# Editing a minibinder against haloacid dehalogenase

The target is haloacid dehalogenase from Ferroplasmaceae: MKKLLLFDVDGTLMEESPTHTESFNYACRKVYGVETDIYSFPRHGMTDTGILYGLLERAGLDDAKISVHINDALKIMLEYVKNNIKPEDYKLLNGVNTALKEFYDLGYTLGLLTGNIQGVAELRAEKAGISKYFSTGGYGSDSMIRSELVLYALKRLGIKIDLMNVYLIGDTPLDIKAARDAGARAIAVATGIYKIDELKNADLSLNSLEEKNKIIEFLKNQ

The starting binder is: MTEEEKADVKAKRKLFKRYAAFAKRNGFPGETDDEIFEFFKERLGQVKFPEVAKEMAREQKEILGDKLSDSVFNRLLEAIDAR

Predicted structure:
């Protein structure tokens, strides 16, 4: 039976990107002419599109005004990241490279499931040297609903996989909820801002991807 | 409805309208009628009250226009009635 492992990026594969974080304020200013404060916005586990709507709503814009220019804002975010990306924007967390290689070598299908815009996620994965492991992805440019990103990843993969064989690996309670809402399985790692105690609702909860052997054993028993 | 249920309905109605406008511009993960039906069935399945789910389906149909065919839309209403 084929198994699909879908990885969140920030707090799971990589540290958060300062350049990507700044791109929200930049895009809101450039496209909508409003000042926003991404650092005061509770963004962890959200999609980039959802974050844009939230920031702009707080700035007083209604959904009709936001929706008209949202694709321009996403483009401007990507351009900002392309022009300003630095090594700290694609810093792998401990054990990630080794874990991805072993999952790939064992024949698991790997993909991204991230709130990042597709172009940002792909650029960061390319710079970090891990893009070769991924066959598909679901990205924050696809939907504001994280569970719907699973459907985009499956569509892009083009192979039917039973949702019971799809595993979302992430670091937030929203990743666990996204898995449940999609009918998929959840593996949580405490490498983001949430403690392992806050991640116990997952099907498997770990301190980090350094514990890759526990993931392999878990998957074999499924 | 309780006050919590009223708040949940209000939040979902706003969210679904926002997503319909986004999907009209960007598409959604389905090209066949069956794929599109399953996508919206899953979304509308989050709405506890069938009559409210039908109202939200109509609101999404109005925004999406031809992106959500009459055939798929009618299938969604039937699926909600069967709940």
């Amino acid at each position: 039976m084929k198994k699909l492992l879908l990885f969140d990026v920030d707090g799971t594969l990589m540290e958060e990107s300062p350049t990507h974080t700044e791109s929200f304020n930049y895009a809101c200013r450039k496209v909508y002419g409003v000042e926003t404060d991404i650092y005061s916005f509770p963004r962890h586990g959200m999609t980039d599109t959802g974050i844009l709507y939230g920031l702009l709503e707080r700035a007083g814009l209604d959904d009709a005004k936001i929706s008209v220019h949202i694709n321009d804002a996403l483009k401007i975010m990507l351009e900002y990241v392309k022009n300003n990306i630095k090594p700290e924007d694609y810093k792998l967390l401990n054990g990630v490279n080794t874990a991805l290689k072993e999952f790939y070598d064992l024949g698991y299908t790997l993909g991204l499931l991230t709130g990042n815009i597709q172009g940002v996620a792909e650029l960061r994965a390319e710079k970090a040297g891990i893009s070769k492991y991924f066959s598909t992805g679901g990205y924050g440019s696809d939907s504001m609903i994280r569970s719907e990103l699973v459907l985009y990843a499956l569509k892009r993969l083009g192979i039917k996989i039973d949702l019971m064989n799809v595993y979302l690996i992430g670091d937030t309670p929203l990743d666990i909820k996204a898995a449940r809402d999609a009918g998929a399985r959840a593996i949580a790692v405490a490498t983001g801002i949430y403690k392992i105690d806050e991640l116990k609702n997952a099907d498997l909860s770990l301190n980090s991807l350094e514990e890759k052997n526990k993931i392999i054993e878990f998957l074999k028993n499924q | 409805m309780t006050e919590e249920e009223k708040a949940d309905v209000k939040a979902k109605r706003k969210l679904f309208k926002r997503y319909a406008a986004f999907a009209k511009r960007n598409g959604f993960p389905g090209e066949t009628d069956d794929e599109i039906f399953e996508f919206f069935k899953e979304r509308l399945g989050q709405v506890k009250f069938p009559e409210v789910a039908k109202e939200m389906a109509r609101e999404q149909k109005e925004i999406l226009g031809d992106k959500l065919s009459d055939s798929v839309f009618n299938r969604l209403l039937e699926a909600i009635d069967a709940r």

Every structure and effect described here is a computed prediction, with no lab measurement behind it.

## 1. R18K/E31W

Binder R18 lies against target Y53, D63 and M144 and forms salt bridges with E57 and D63, while binder E31 grazes target K155. Can R18K/E31W be ordered without worrying about losing binding?

No, binding is predicted to drop, so the starting design stays. The variant cannot be placed reliably on the target. Lysine may bridge two acids less well than arginine's broad charged group, but the bulky tryptophan could also be responsible.

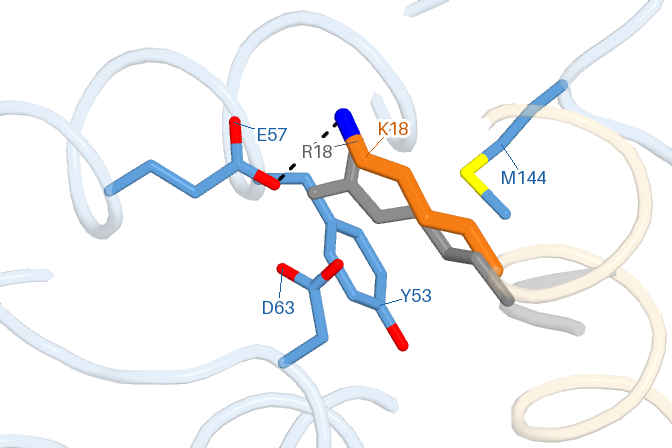
R18K is shown with target Y53, E57, D63 and M144, with the old side chain gray, the new one orange and target residues blue. Throughout, dashed lines are the polar contacts of just the one model drawn; some don't hold up in repeat predictions, and the text doesn't count them.

## 2. F28L

F28, in a binder loop, only brushes target Y152. True or false: the F28L variant binds less tightly than the best design so far?

False; predicted binding is roughly equal, and the edit is not kept. L28 makes no lasting contact, while binder F39 now meets target Y152. The ring at position 28 seems to contribute little.

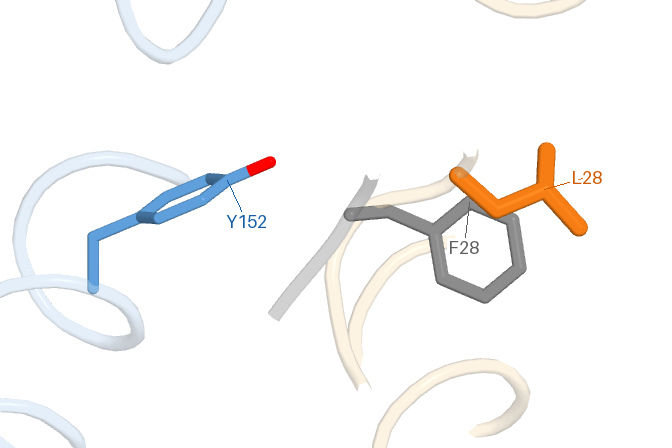
F28L is shown beside target Y152.

## 3. K14R/P29N

K14, on the binder's first helix, forms a salt bridge with target E57, and binder loop residue P29 rests on target L151 and Y152. Is K14R/P29N positive, negative or null for affinity?

Strongly negative, by prediction, and the pair is dropped. No dependable bound structure emerges. Asparagine may lack the nonpolar contact and loop stiffness that proline supplies, though its effect cannot be separated from that of K14R.

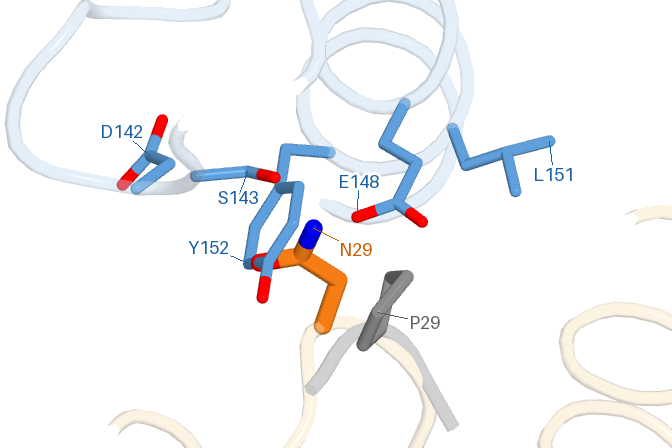
P29N is overlaid on the earlier design's pose, near target E148, L151 and Y152.

## 4. K14E/F39N

Binder K14 pairs with target E57, and F39, on the binder's second helix, lies against target E148 and L151. Does K14E/F39N cost anything in binding?

Yes, the predicted loss is large, and the starting design remains. How this variant would sit is uncertain. E14 would probably repel target E57, and N39 replaces a nonpolar contact with a polar amide, so either edit could do harm.

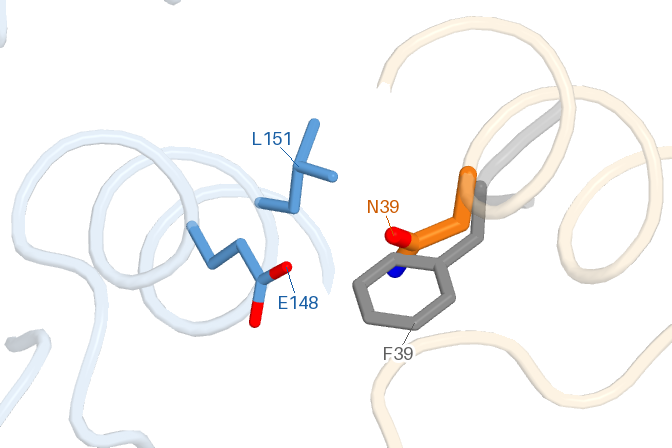
F39N is overlaid on the earlier design's pose, beside target E148 and L151.

## 5. R25Q/F39L

R25, on the binder's first helix, leans on target S67, while binder F39 covers target E148 and L151. Is R25Q/F39L safe to order without losing binding?

Yes, binding is expected to improve greatly, and this becomes the best design so far. Q25 hydrogen-bonds to target N71 and the backbone of S67, while L39 still touches target E148. An amide both donates and accepts hydrogen bonds, which may suit this polar patch, but neither edit can be credited alone.

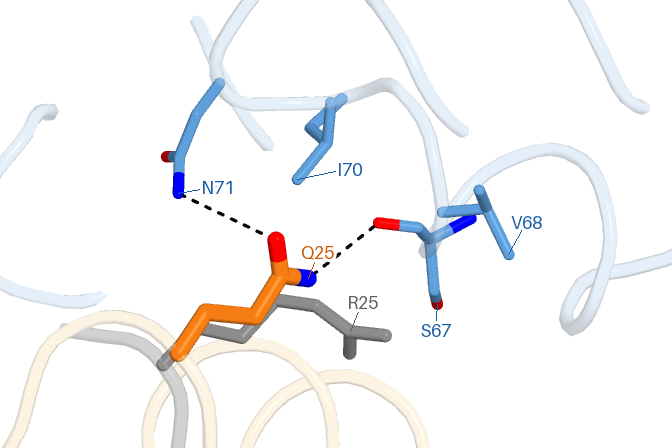
R25Q is shown with target S67, V68, I70 and N71.

## 6. R18M/F22H

Binder R18 bridges target E57 and D63. One helical turn along, binder F22 nestles among target T49, I70, L74, S141 and M144. True or false: R18M/F22H binds less tightly than the best design so far?

True, modelled binding is weaker, and the pair is set aside. M18 keeps contact with target Y53 and M144 but forms no salt bridges. H22 touches those same two residues and hydrogen-bonds to Y53, leaving I70 and L74. These losses probably outweigh new salt bridges from binder D8 and K12 to target K177 and D181, respectively.

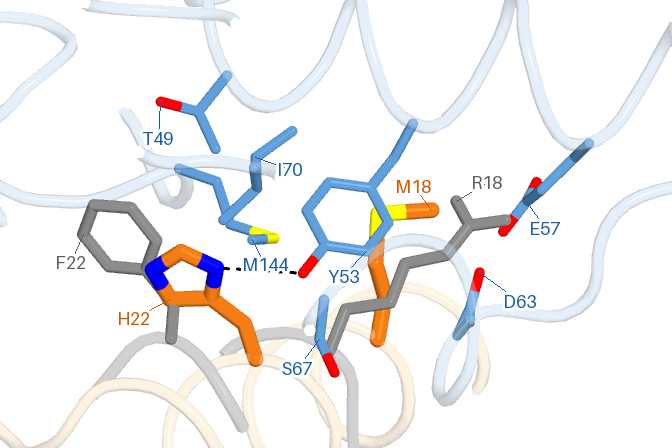
R18M/F22H is shown with target T49, Y53, E57, D63, I70 and M144.

## 7. K14R/E35K

Binder K14 pairs with target E57, and E35, on the binder's second helix, pairs with target K155. How does K14R/E35K rate for affinity: positive, negative or null?

Negative, by a wide predicted margin, so neither edit is kept. R14 preserves its salt bridge, whereas K35 hardly reaches target K155, which pairs with binder E31 instead. Putting a positive charge near a lysine is a plausible cause. However, K14R also appears in step 3, so it cannot be assumed harmless.

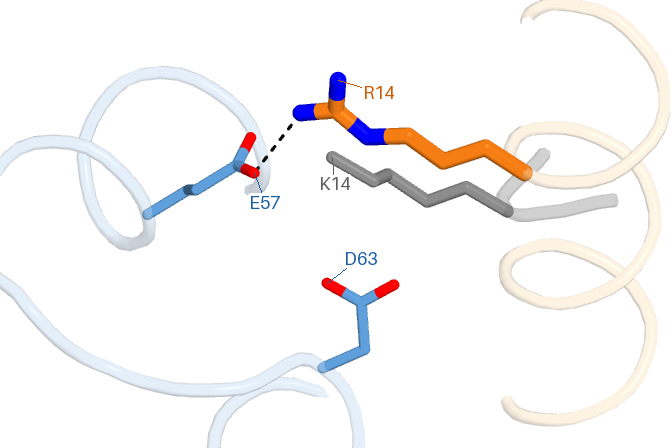
K14R is shown with target E57 and D63.

## 8. R18Q/F22W

Binder R18 holds target E57 and D63, and binder F22 occupies the pocket lined by target I70, L74 and M144. Is there a binding cost to R18Q/F22W?

Yes, computed binding falls sharply, and the edits are discarded. Q18 hydrogen-bonds to target E57 but loses both salt bridges. W22 gives up the pocket contacts, making only a hydrogen bond from its backbone to target S67. Tryptophan may be too large here, although the missing charge could matter as much.

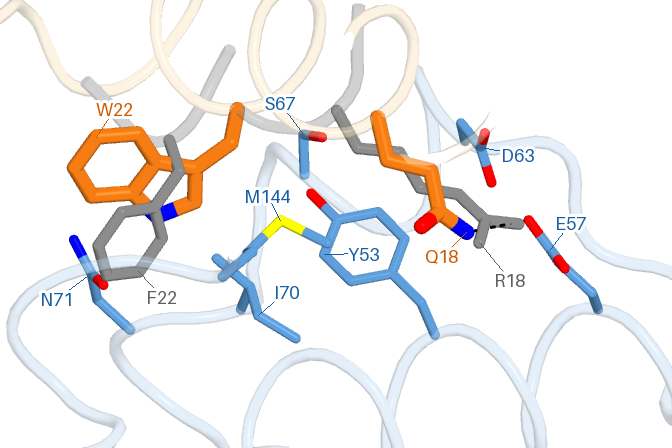
R18Q/F22W is shown with target Y53, E57, D63, S67, I70 and M144.

## 9. F16E/F22V

On the binder's first helix, F16 rests on target I145, and F22 reaches target I70, L74 and M144. Can F16E/F22V be ordered with no concern for binding?

No, a steep drop is predicted, and the step 5 design stays. The variant has no trustworthy placement. Valine is probably too short for the pocket, and glutamate would be a poor partner for the nonpolar target I145.

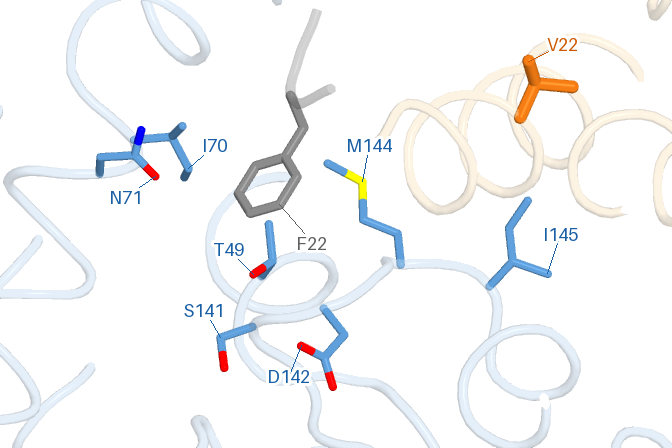
F22V is overlaid on the earlier design's pose, near target T49, I70, S141 and M144.

## 10. F22L

Binder F22 contacts target T49, I70, L74, S141 and M144. True or false: F22L alone loosens binding relative to the best design so far?

True, binding is predicted to weaken, so F22 stays. L22 reaches only target I70 and M144. This single edit suggests that being nonpolar is not enough, and that the flat phenyl ring fills the pocket more completely.

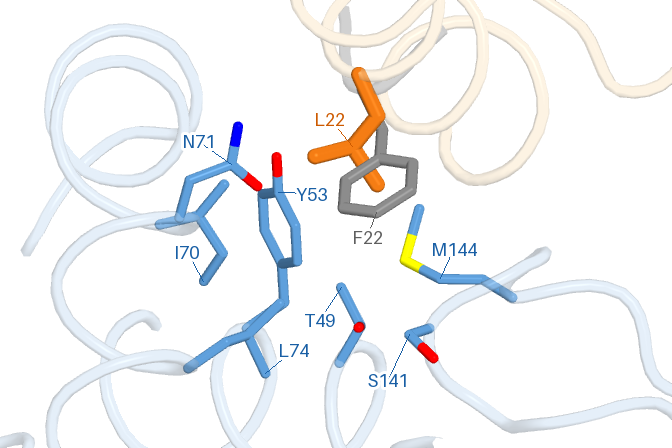
F22L is shown with target T49, I70, L74, S141 and M144.

## 11. R18E/Q25I

Binder R18 pairs with target E57 and D63, while binder Q25 hydrogen-bonds to target S67 and N71. Should R18E/Q25I be rated positive, negative or null for affinity?

Negative, according to the prediction, and it is not carried forward. E18 still touches target Y53 and M144 but sits close to both acids, and I25 meets target S67 without hydrogen bonds. Repulsion and lost polar contacts may both contribute. The contacts do not explain why the loss is milder than in step 8.

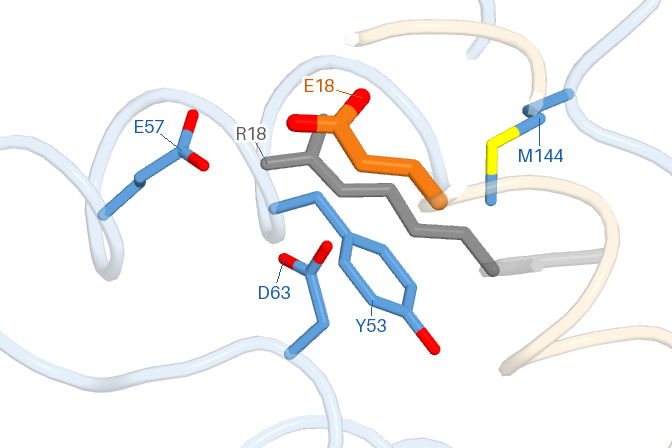
R18E is shown with target Y53, E57, D63 and M144.

## 12. E35D/E42L

On the binder's second helix, E35 forms a salt bridge with target K155, and E42 just skims target D181. Does E35D/E42L give up any binding?

No, it gains predicted binding and becomes the best design so far. D35 keeps the salt bridge and also lies against target K155, while L42 settles on target E148 and L151. Binder L39 and Q46 pick up contacts with target L151 and D181, respectively. Leucine plausibly extends a nonpolar patch while removing an acid from acidic surroundings, though D35 may share the credit.

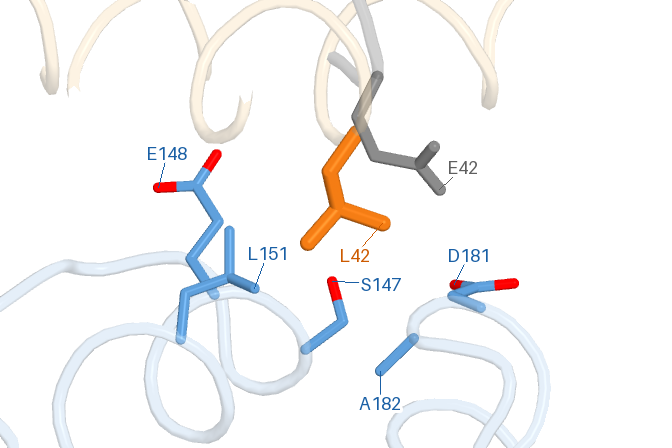
E42L is shown with target S147, E148, L151, D181 and A182.

## 13. Y19Q

Y19, on the binder's first helix, touches target S143 and hydrogen-bonds to target Y152. Can Y19Q be ordered without fear of weaker binding?

Yes, binding is expected to improve, making this the best design so far. Q19 lies along target loop residues S143, M144 and I145 and hydrogen-bonds to the M144 backbone. The slimmer, more flexible amide appears to fit this loop better than the ring.

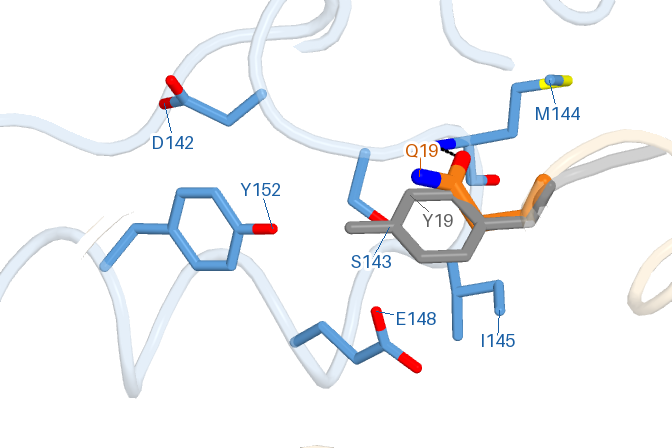
Y19Q is shown with target S143, M144, I145 and Y152.

## 14. R43F

R43, on the binder's second helix, rests against target I145 and E148 and forms a salt bridge with the latter. True or false: R43F binds less tightly than the best design so far?

True, computed binding declines, and R43 is retained. F43 touches only target I145. Arginine probably serves both neighbors, offering its carbon chain to the isoleucine and its charge to the glutamate.

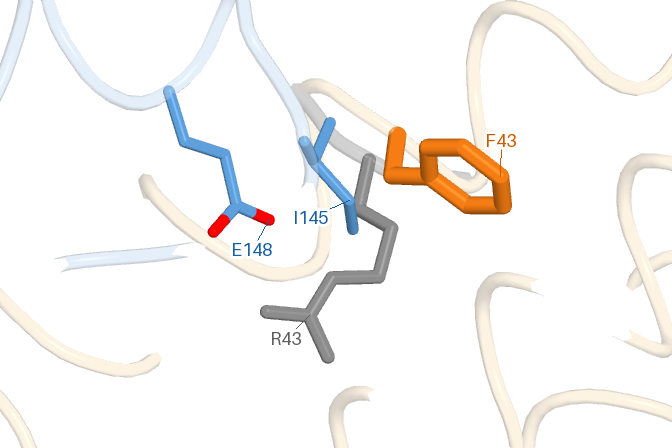
R43F is shown with target I145 and E148.

## 15. L39G

Binder L39 sits against target E148 and L151. Does L39G carry a cost in binding?

No, predicted binding holds about level, and the edit is not adopted. G39 scarcely meets either residue, but the binder's loop makes new contacts: the G30 backbone hydrogen-bonds to target K155, and binder E31 to target Y152, which binder P29 no longer touches. These bonds may offset the lost leucine.

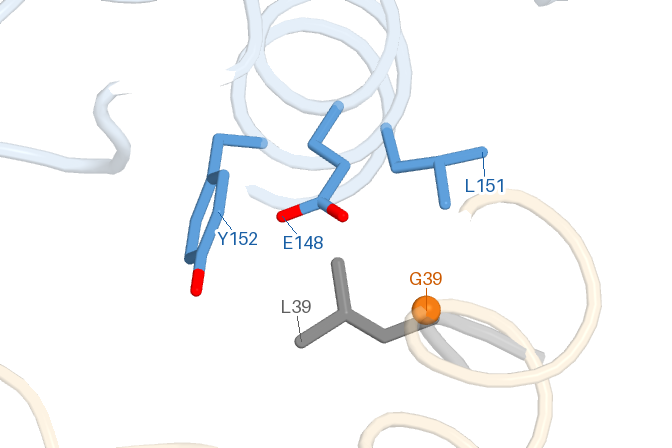
L39G is shown with target E148, L151 and Y152.

## What this target wants from a binder

The best design overall comes from step 13, carries Y19Q/R25Q/E35D/F39L/E42L, and is predicted to bind far better than the start: MTEEEKADVKAKRKLFKRQAAFAKQNGFPGETDDDIFELFKLRLGQVKFPEVAKEMAREQKEILGDKLSDSVFNRLLEAIDAR

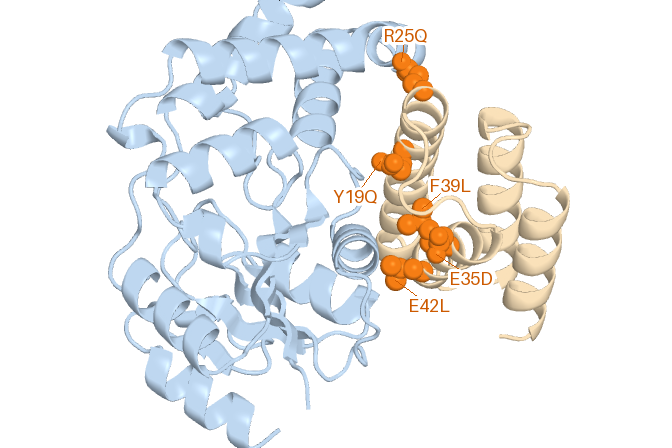
The final complex is shown with the target pale blue, the binder pale orange and the side chains that differ from the start as orange spheres.

On the binder's first helix, the predictions favor phenylalanine at 22 for the pocket around target I70, L74 and M144, and glutamine at 19 for the target loop from S143 to I145. Single edits support both. Paired edits point less firmly to lysine at 14 for target E57, arginine at 18 for target E57 and D63, a nonpolar residue at 16 for target I145, and glutamine at 25 for target S67 and N71.

On the second helix, they favor arginine at 43 for target E148 and, as a pair, aspartate at 35 for target K155 with leucine at 42 for target E148 and L151. Binder position 39 tolerates glycine, and loop position 28 tolerates leucine.

The predictions argue against replacing binder F22 or R18, giving up the salt bridge at 43, and placing like charges opposite target E57, D63 or K155. K14R and P29N also call for caution, since they appear only in pairs that fare much worse.